# Fitting an antibody to a propanediol dehydratase reactivation protein

The target was a propanediol dehydratase reactivation protein from Enterobacteriaceae, possibly just one domain of it. Its site comprised a short helix, the loop leading into it, and a second loop with adjoining strands.

Target sequence: MESNHNLPAIVITTLGCHISEWQHVLLGIEEEGIPWVVQEQEAGEVIYQAWLAASRSPLLVGIACDREKLIVHYKNLPHQRRFLR

Starting antibody Fv: VH: DVQLQESGPSLVKPSQTLSLTCSVTGDSVASDGWSWIRKFPGNRLEYMGYVIFYDLTKYNPSLKSRISITRDTSKNQYYLDLNSVTTEDTATYYCANFAFDYWGQGTLVTVSA VL: DIVLTQSPATLSVTPGNSVSLSCRASQSVYKNLHWYQQKSHESPRLLIKFASTLESGIPSRFSGSGSGTDFTLSINSVETEDFGMYFCQQVNSFPFTFGGGTKLEIK

Co-folded model of the target and the binder:
């Protein structure tokens, strides 16, 4: 993925799934007008990948998902939010 | 500016538990993930494990059940306990955050009878 | 575990010349690879994150490239303060393994 890391964007890492499988969660992000970029991977541990995505995001918000769950991480907060499919 | 500082004993006897503290200033331990890494003689680096919010941890399988990483948000510190050490655990131990942009100075721990 | 193989083990260079250091992963790590410099008696210093992003405060003579399994750290016009050890680390899959290092030394 080629992205300008200076652009204010949420980073979303997909782990063996397509982003469209989570469109119902992503509609809230779209309603806020917040840009996001997708990084596709075949595998990974979803909690860590959400932390990692936040560290790559200028907005300090990272998301990771697999086929079963989606994790939102806010770098400035001590928790993650989990969504089940 | 974030700073990390390792502290603990420099000499530990075989079969004992190695206990180290990482003190964090300039940021809250609660707001990031925190790592322990060690460097053996001969320049081999090993990622040992991490702790994140809600005390969720993940440990390198090479360390099996010998390792425990904990944190104390009221003291702004996190800790390494490594049980049943042998001379093969002699290394310089580093603390670092998840982004790996902040590292402690490292502390050499020698395991010797 | 993902094995990272760094080459060469030692690289001798005259200051002013340019060099490239290699890191090869045993399976794809995408762009989830970091480069570090470590001088004697110091902690590792992050140089390049995510294969190609220069860390804040690192001189622009350092650059990184690659994705998947083959990665390169380049130093344009090596300066005397650049001598020391260089390590790569993958942050794709736990445990986050390191390469064996390349020693950059004065020729």
């Amino acid at each position: 993925m080629e992205s300008n890391h200076n652009l204010p964007a949420i980073v979303i890492t997909t782990l063996g799934c397509h982003i469209s499988e989570w469109q119902h969660v992503l509609l809230g992000i779209e309603e806020e007008g917040i840009p996001w970029v997708v990084q596709e991977q075949e595998a990974g541990e979803v909690i860590y990948q959400a932390w990692l995505a936040a560290s790559r995001s200028p907005l300090l918000v990272g998301i990771a998902c697999d086929r079963e769950k989606l994790i939102v991480h806010y770098k400035n907060l001590p928790h993650q939010r989990r969504f089940l499919r | 500016d974030v700073q990390l500082q390792e502290s603990g004993p420099s000499l530990v006897k075989p079969s004992q538990t190695l206990s180290l503290t990482c003190s964090v200033t300039g940021d809250s331990v609660a707001s990031d993930g925190w790592s322990w890494i060690r460097k053996f003689p001969g320049n081999r680096l090993e990622y040992m494990g991490y702790v994140i919010f809600y005390d969720l941890t993940k440990y390198n399988p090479s360390l099996k059940s010998r390792i425990s990483i904990t944190r104390d948000t009221s003291k702004n510190q996190y800790y390494l306990d490594l049980n049943s050490v042998t001379t093969e655990d002699t290394a310089t131990y580093y603390c670092a955050n998840f982004a790996f942009d902040y590292w402690g100075q490292g502390t050499l721990v020698t395991v010797s009878a | 575990d993902i094995v990272l193989t760094q080459s060469p083990a030692t690289l001798s260079v005259t200051p002013g010349n340019s060099v490239s250091l290699s890191c090869r992963a045993s399976q794809s790590v995408y762009k989830n690879l970091h480069w570090y410099q470590q001088k004697s008696h110091e902690s590792p210093r992050l140089l390049i994150k995510f294969a190609s992003t220069l860390e804040s405060g690192i001189p622009s003579r350092f650059s990184g490239s690659g994705s998947g399994t083959d990665f390169t750290l380049s130093i344009n016009s090596v300066e005397t303060e650049d001598f020391g050890m260089y390590f790569c680390q993958q942050v794709n899959s736990f445990p986050f393994t390191f390469g064996g290092g390349t020693k950059l030394e004065i020729k």

All structures and binding outcomes here were computer predictions, not measurements. Residues were numbered sequentially along each chain, without an antibody numbering scheme. Each mutant was built from, and compared with, the best design so far, called the working design.

## CDR-H2 and CDR-H3

The first mutant paired heavy-chain Leu56Glu, in CDR-H2, with heavy-chain Ala99Ile, in CDR-H3. The starting antibody had no reliable pose, so neither old residue had assignable contacts. Computed binding rose sharply, and this became the working design. Glu56 formed a salt bridge with target Arg82, while Ile99 lay against target Tyr48, Trp51 and Leu52. Complementary charge and added hydrophobic bulk were both plausible causes, and this mutant could not separate them.

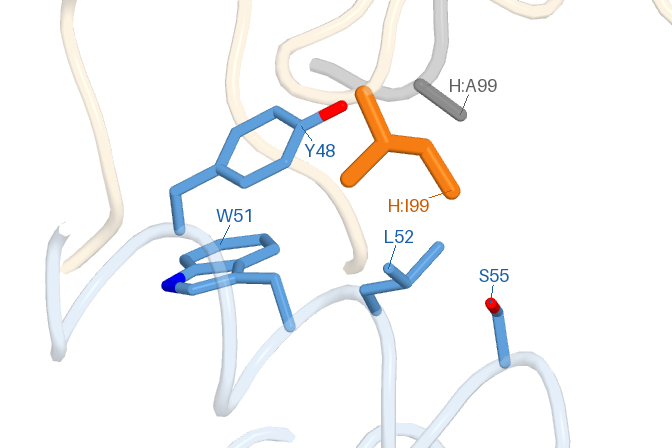
Heavy-chain Ala99Ile, with the old binder laid onto the new pose, showing the old side chain in gray, the new in orange, and target Tyr48, Trp51, Leu52 and Ser55 in blue. Dashes in these pictures mark polar contacts in a single prediction; the description keeps to bonds found in a majority of the models.

Heavy-chain Phe98Asp and Ile99Val came next. Phe98 had touched target Ile47, Tyr48 and Trp51, beside the patch covered by Ile99. The pair ranked far worse, and no dependable pose remained. Placing a carboxylate against a hydrophobic helix face was probably costly, though shortening its neighbour may have contributed.

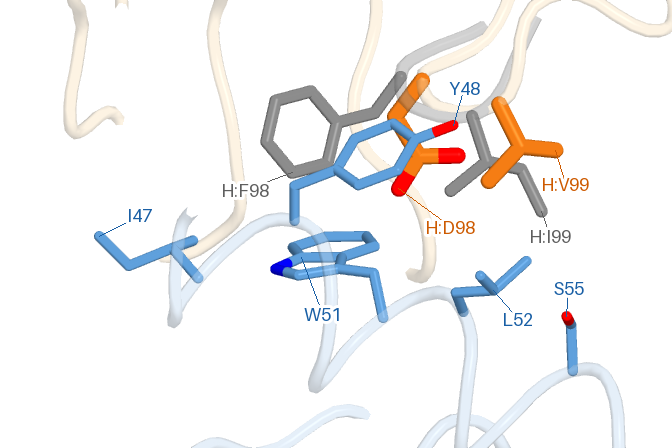
Heavy-chain Phe98Asp and Ile99Val, laid onto the earlier pose, near target Ile47, Tyr48, Trp51 and Leu52.

## Around the target helix

In CDR-L2, light-chain Phe50Asn replaced a ring that rested on target Leu52. The edit was expected to help and was kept. Asn50 only grazed target Leu52 and Arg56, but hydrogen bonds appeared elsewhere, from the heavy-chain Ser31 backbone to target Lys75 and from light-chain Asn32 to target Gln49. Removing the ring may have let the antibody settle more favorably.

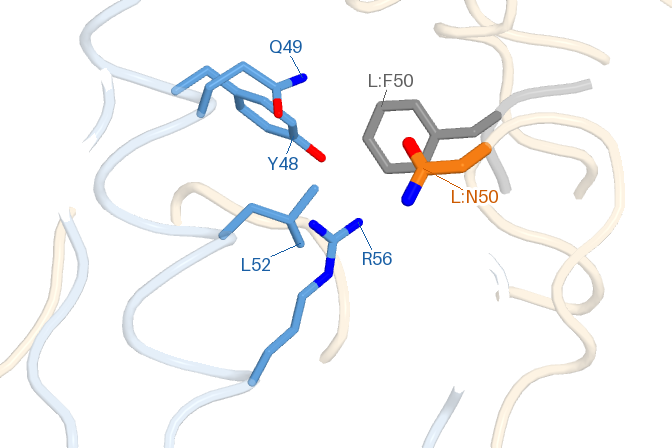
Light-chain Phe50Asn beside target Tyr48, Gln49, Leu52 and Arg56.

Heavy-chain Phe98Leu, on its own, altered the side chain spanning target Ile47, Tyr48 and Trp51. Computed binding went down. Leu98 reached only Trp51, and although heavy-chain Tyr50 and Ile52 picked up target Ile47, hydrogen bonds to target Lys75 and His79 were lost. Hydrophobicity alone seemed insufficient without the ring's breadth.

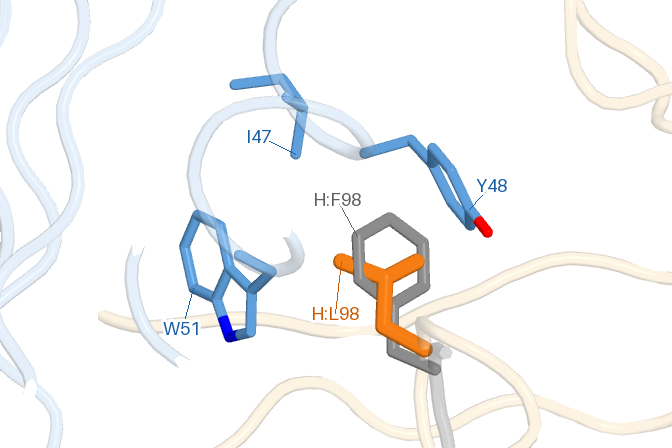
Heavy-chain Phe98Leu with target Ile47, Tyr48 and Trp51.

Light-chain Lys31Arg changed a CDR-L1 residue with no persistent target contact. It ranked about the same and was not adopted. Arginine found no steady partner either, as might be expected for a charge-preserving swap outside the interface.

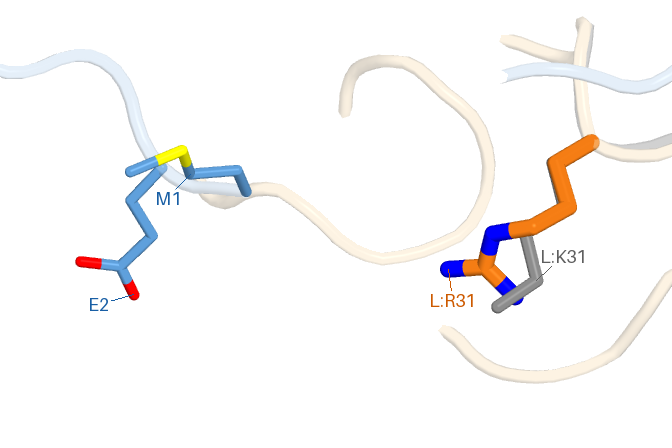
Light-chain Lys31Arg with target Met1 and Glu2.

Heavy-chain Ile52Val took a methyl group from a CDR-H2 residue lying on target Trp51. This mutant ranked worse. Valine still touched Trp51, but heavy-chain Phe53 lost target His73 and Pro78, and heavy-chain Ser31 traded its bond to target Lys75 for contact with Asn76. Isoleucine may have been helping to position the surrounding loops.

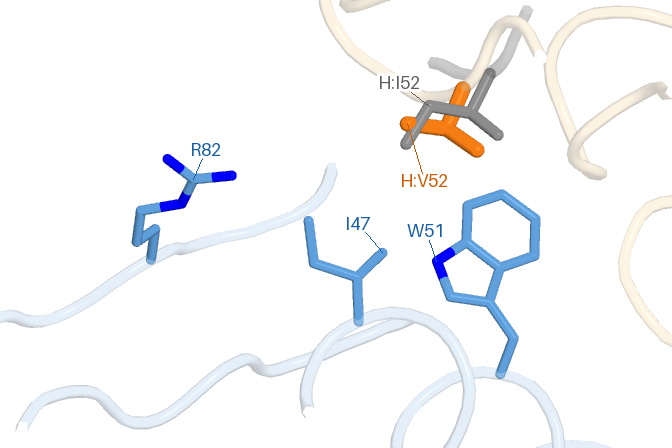
Heavy-chain Ile52Val near target Ile47, Trp51 and Arg82.

Heavy-chain Ile99Thr and Phe100Tyr introduced hydroxyls into CDR-H3, where both old residues met target Tyr48 and Ile99 also covered Trp51 and Leu52. Together they were expected to hurt badly. Tyr100 stayed on Tyr48, but Thr99 no longer reached it, and hydrogen bonds to target Lys75 and the Gln80 backbone disappeared. Either hydroxyl could have been unwelcome on this nonpolar surface.

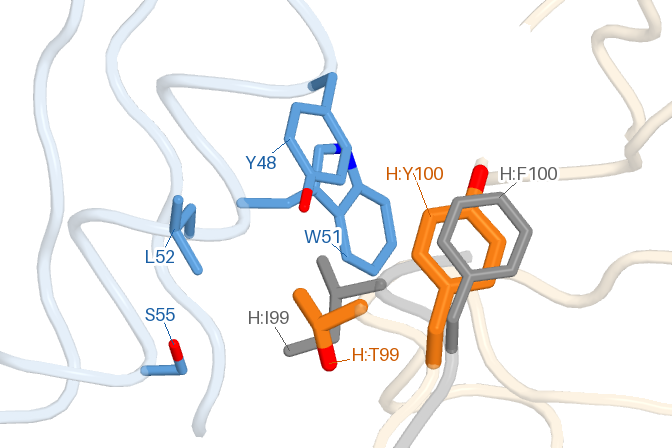
Heavy-chain Ile99Thr and Phe100Tyr against target Tyr48, Trp51 and Leu52.

Another mutant combined heavy-chain Phe98Leu and Ile99Ala with light-chain Asn50Phe, changing two residues on the target helix and one that just brushed Leu52 and Arg56. Computed binding fell steeply, leaving no trustworthy pose. Since Phe98Leu alone had retained a pose, the two returns to starting residues probably added to the damage.

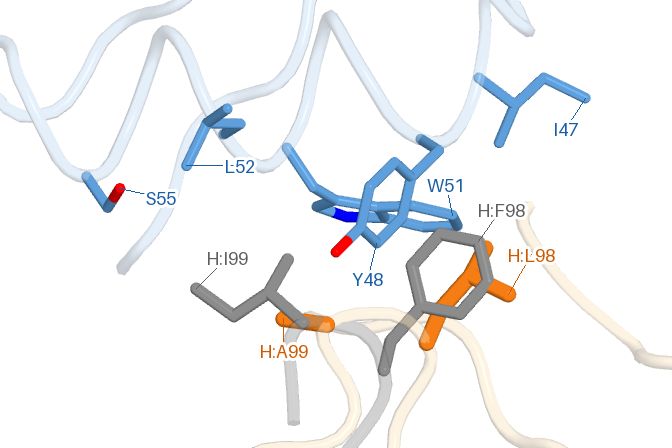
Heavy-chain Phe98Leu and Ile99Ala with target Ile47, Tyr48, Trp51 and Leu52.

## Target Trp51 and the flanking loops

Heavy-chain Ile52Arg was tried with light-chain Asn92Asp and Phe96Leu in CDR-L3. Ile52 had touched target Trp51, Asn92 had made a backbone-to-backbone hydrogen bond with target Glu45, and Phe96 had contacted Glu45 and Tyr48. The combination ranked far worse and could not be placed with confidence. Arginine near target Arg82, aspartate near Glu45 and the missing ring were all possible culprits.

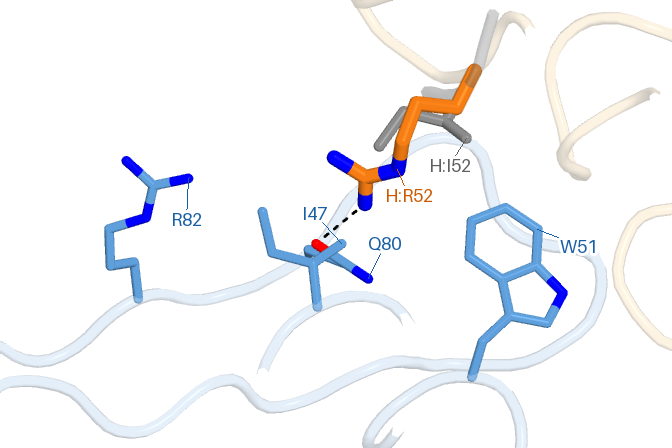
Heavy-chain Ile52Arg near target Ile47, Trp51, Gln80 and Arg82.

Heavy-chain Asp32Glu and Gly33Asn, in CDR-H1, accompanied heavy-chain Ile52Leu. All three old residues met target Trp51, the glycine only faintly, and Asp32 also formed a salt bridge with target Lys75. Computed binding dropped a long way. The pose shifted: Glu32 hydrogen-bonded to Trp51 and lacked the salt bridge, Asn33 pressed on Trp51, and Leu52 moved to target Ile47. Heavy-chain Phe53 again lost target His73 and Pro78. Crowding around the tryptophan may have displaced the loops.

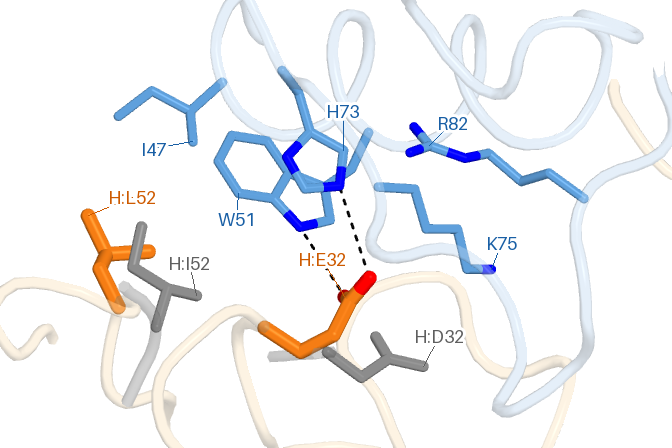
Heavy-chain Asp32Glu and Ile52Leu among target Ile47, Trp51, His73 and Lys75.

The next mutant carried heavy-chain Asp32His and Phe53Tyr plus light-chain Tyr30Ile. Asp32 had engaged target Trp51 and Lys75; Phe53 had nestled among target Trp51, His73, Pro78, His79 and Gln80; Tyr30 had covered target Glu42 and Ala43. These edits were expected to hurt considerably. Tyr53 added hydrogen bonds to target His73 and the Leu77 backbone, and Ile30 kept the same partners. However, His32 merely skimmed target Asn76, and heavy-chain Tyr54 lost its bonds to target His79 and Gln80. The new bonds apparently failed to repay the disturbance.

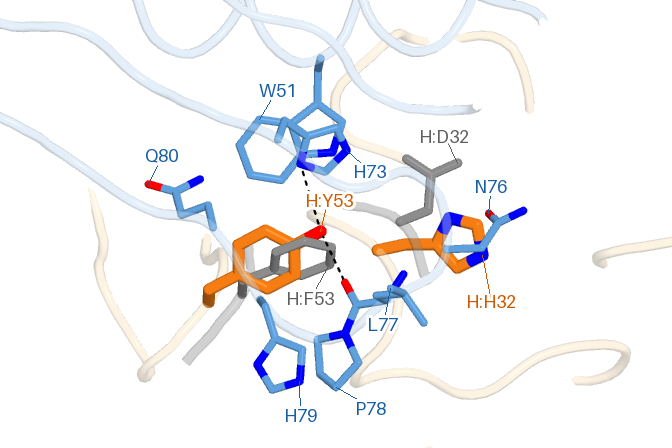
Heavy-chain Phe53Tyr and Asp32His with target Trp51, His73 and the Asn76–Gln80 loop.

Heavy-chain Phe53Gly and Phe98Thr were then joined by light-chain Thr53Ile. Both phenylalanines had flanked target Trp51, one toward the Pro78 loop and one on the helix, while Thr53 had no lasting contact. The mutant ranked far worse and had no credible pose. Losing both rings probably removed too much hydrophobic surface.

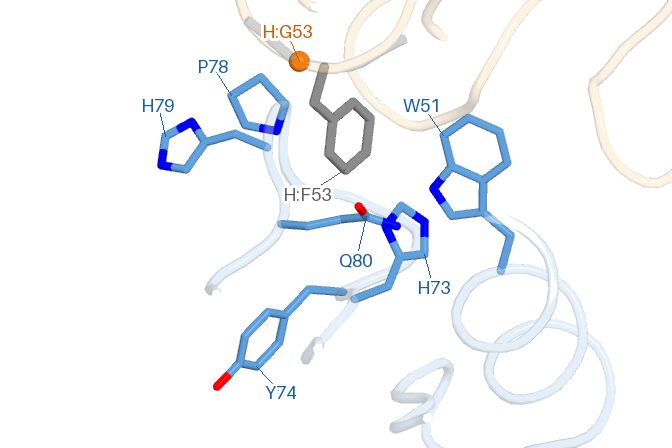
Heavy-chain Phe53Gly near target Trp51, His73, Pro78, His79 and Gln80.

## The light-chain side and the CDR-H1 rim

Light-chain Asn50Met, Asn92Leu and Phe96Trp were made together. Asn50 had lightly touched target Leu52 and Arg56, Asn92 had bonded to the target Glu45 backbone, and Phe96 had rested on Glu45 and Tyr48. Computed binding went up, and all three were carried forward. Met50 packed against target Leu52, Leu92 against Ala43 and Gly44, and Trp96 against Tyr48. Better nonpolar coverage was a likely explanation, with flexible methionine perhaps fitting where phenylalanine had been awkward, but no edit was isolated.

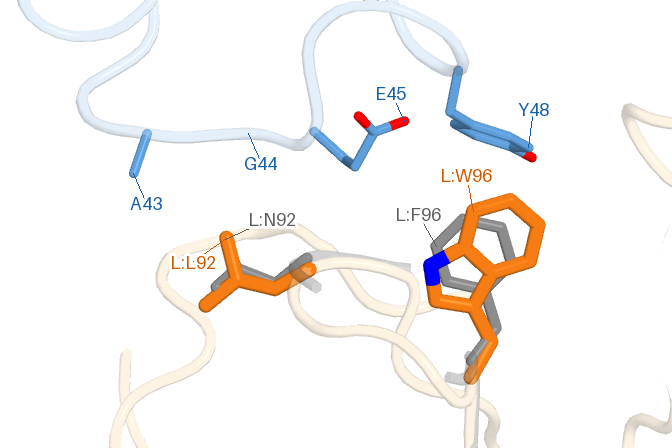
Light-chain Asn92Leu and Phe96Trp beside target Ala43, Gly44, Glu45 and Tyr48.

Heavy-chain Asp32Asn and Phe53Met were combined with light-chain Phe94Ser. Asp32 still held target Trp51 and Lys75, Phe53 sat between Trp51 and the Pro78 loop, and Phe94 had no regular partner. This set ranked better and became the working design. Ser94 hydrogen-bonded to target Glu45 through both backbone and side chain. Met53 kept the ring's contacts except target His73, while Asn32 scarcely met Trp51. The salt bridges from heavy-chain Asp27 and Asp32 to target Lys75 vanished, and heavy-chain Ser31 moved to target Asn76 and Leu77. The gains around Glu45 and Asn76 may have outweighed those losses.

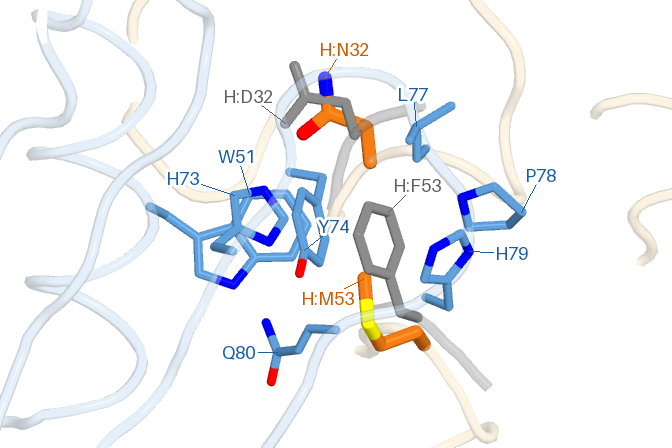
Heavy-chain Phe53Met and Asp32Asn with target Trp51, His73 and Leu77 through Gln80.

Light-chain Asn32Trp replaced a CDR-L1 residue that hydrogen-bonded to target Gln49 and the Ala43 backbone. Computed binding went far down. Trp32 kept the Ala43 bond, added one to target Gln41, and touched target Leu15, Ala43, Gly44 and Gln49, but no longer bonded to Gln49. The broader contacts did not explain the fall, though the indole may have been too bulky here.

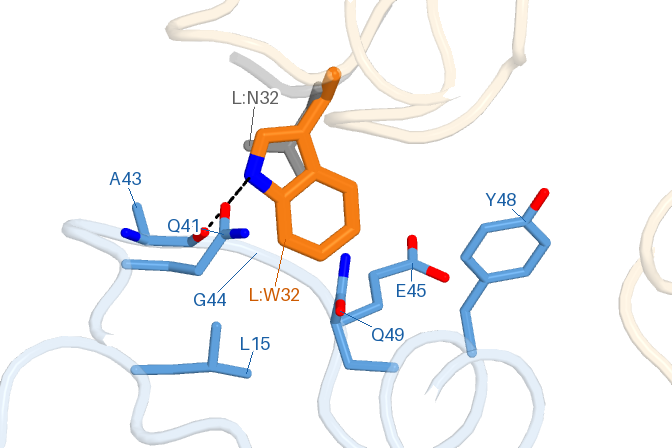
Light-chain Asn32Trp among target Leu15, Gln41, Ala43, Gly44 and Gln49.

## What this target wants from a binder

The best design carried heavy-chain Asp32Asn, Phe53Met, Leu56Glu and Ala99Ile, and light-chain Phe50Met, Asn92Leu, Phe94Ser and Phe96Trp. It ranked far better than the start, with a confidently predicted interface.

Final sequence: VH: DVQLQESGPSLVKPSQTLSLTCSVTGDSVASNGWSWIRKFPGNRLEYMGYVIMYDETKYNPSLKSRISITRDTSKNQYYLDLNSVTTEDTATYYCANFIFDYWGQGTLVTVSA VL: DIVLTQSPATLSVTPGNSVSLSCRASQSVYKNLHWYQQKSHESPRLLIKMASTLESGIPSRFSGSGSGTDFTLSINSVETEDFGMYFCQQVLSSPWTFGGGTKLEIK

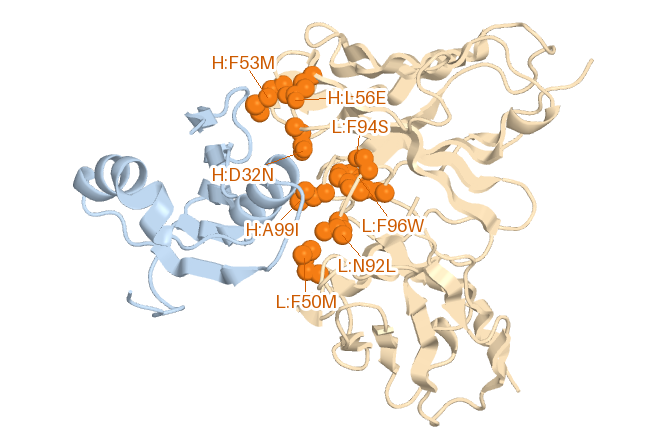
The whole final complex, with the target pale blue, the binder pale orange, and side chains that differ from the start as orange spheres.

The predictions favored hydrophobic coverage of target Ile47, Tyr48, Trp51 and Leu52. That meant an aromatic ring at heavy-chain 98 and isoleucine at heavy-chain 52 and 99, supported by heavy-chain Phe100 and light-chain Met50 and Trp96. Phenylalanine or methionine at heavy-chain 53 linked target Trp51 to the Pro78 loop.

Around that core, the favored designs supplied matching polar partners: heavy-chain Glu56 for target Arg82, heavy-chain Lys58 and light-chain Ser94 for target Glu45, and the compact light-chain Asn32 for target Ala43 and Gln49. Salt bridges to target Lys75 appeared dispensable.

The predictions argued against smaller or more polar residues at heavy-chain 98 and 99, trimming heavy-chain Ile52, and a bulky ring at light-chain 32. Phenylalanine at light-chain 50 was also disfavored, and extra contacts alone did not guarantee better computed binding.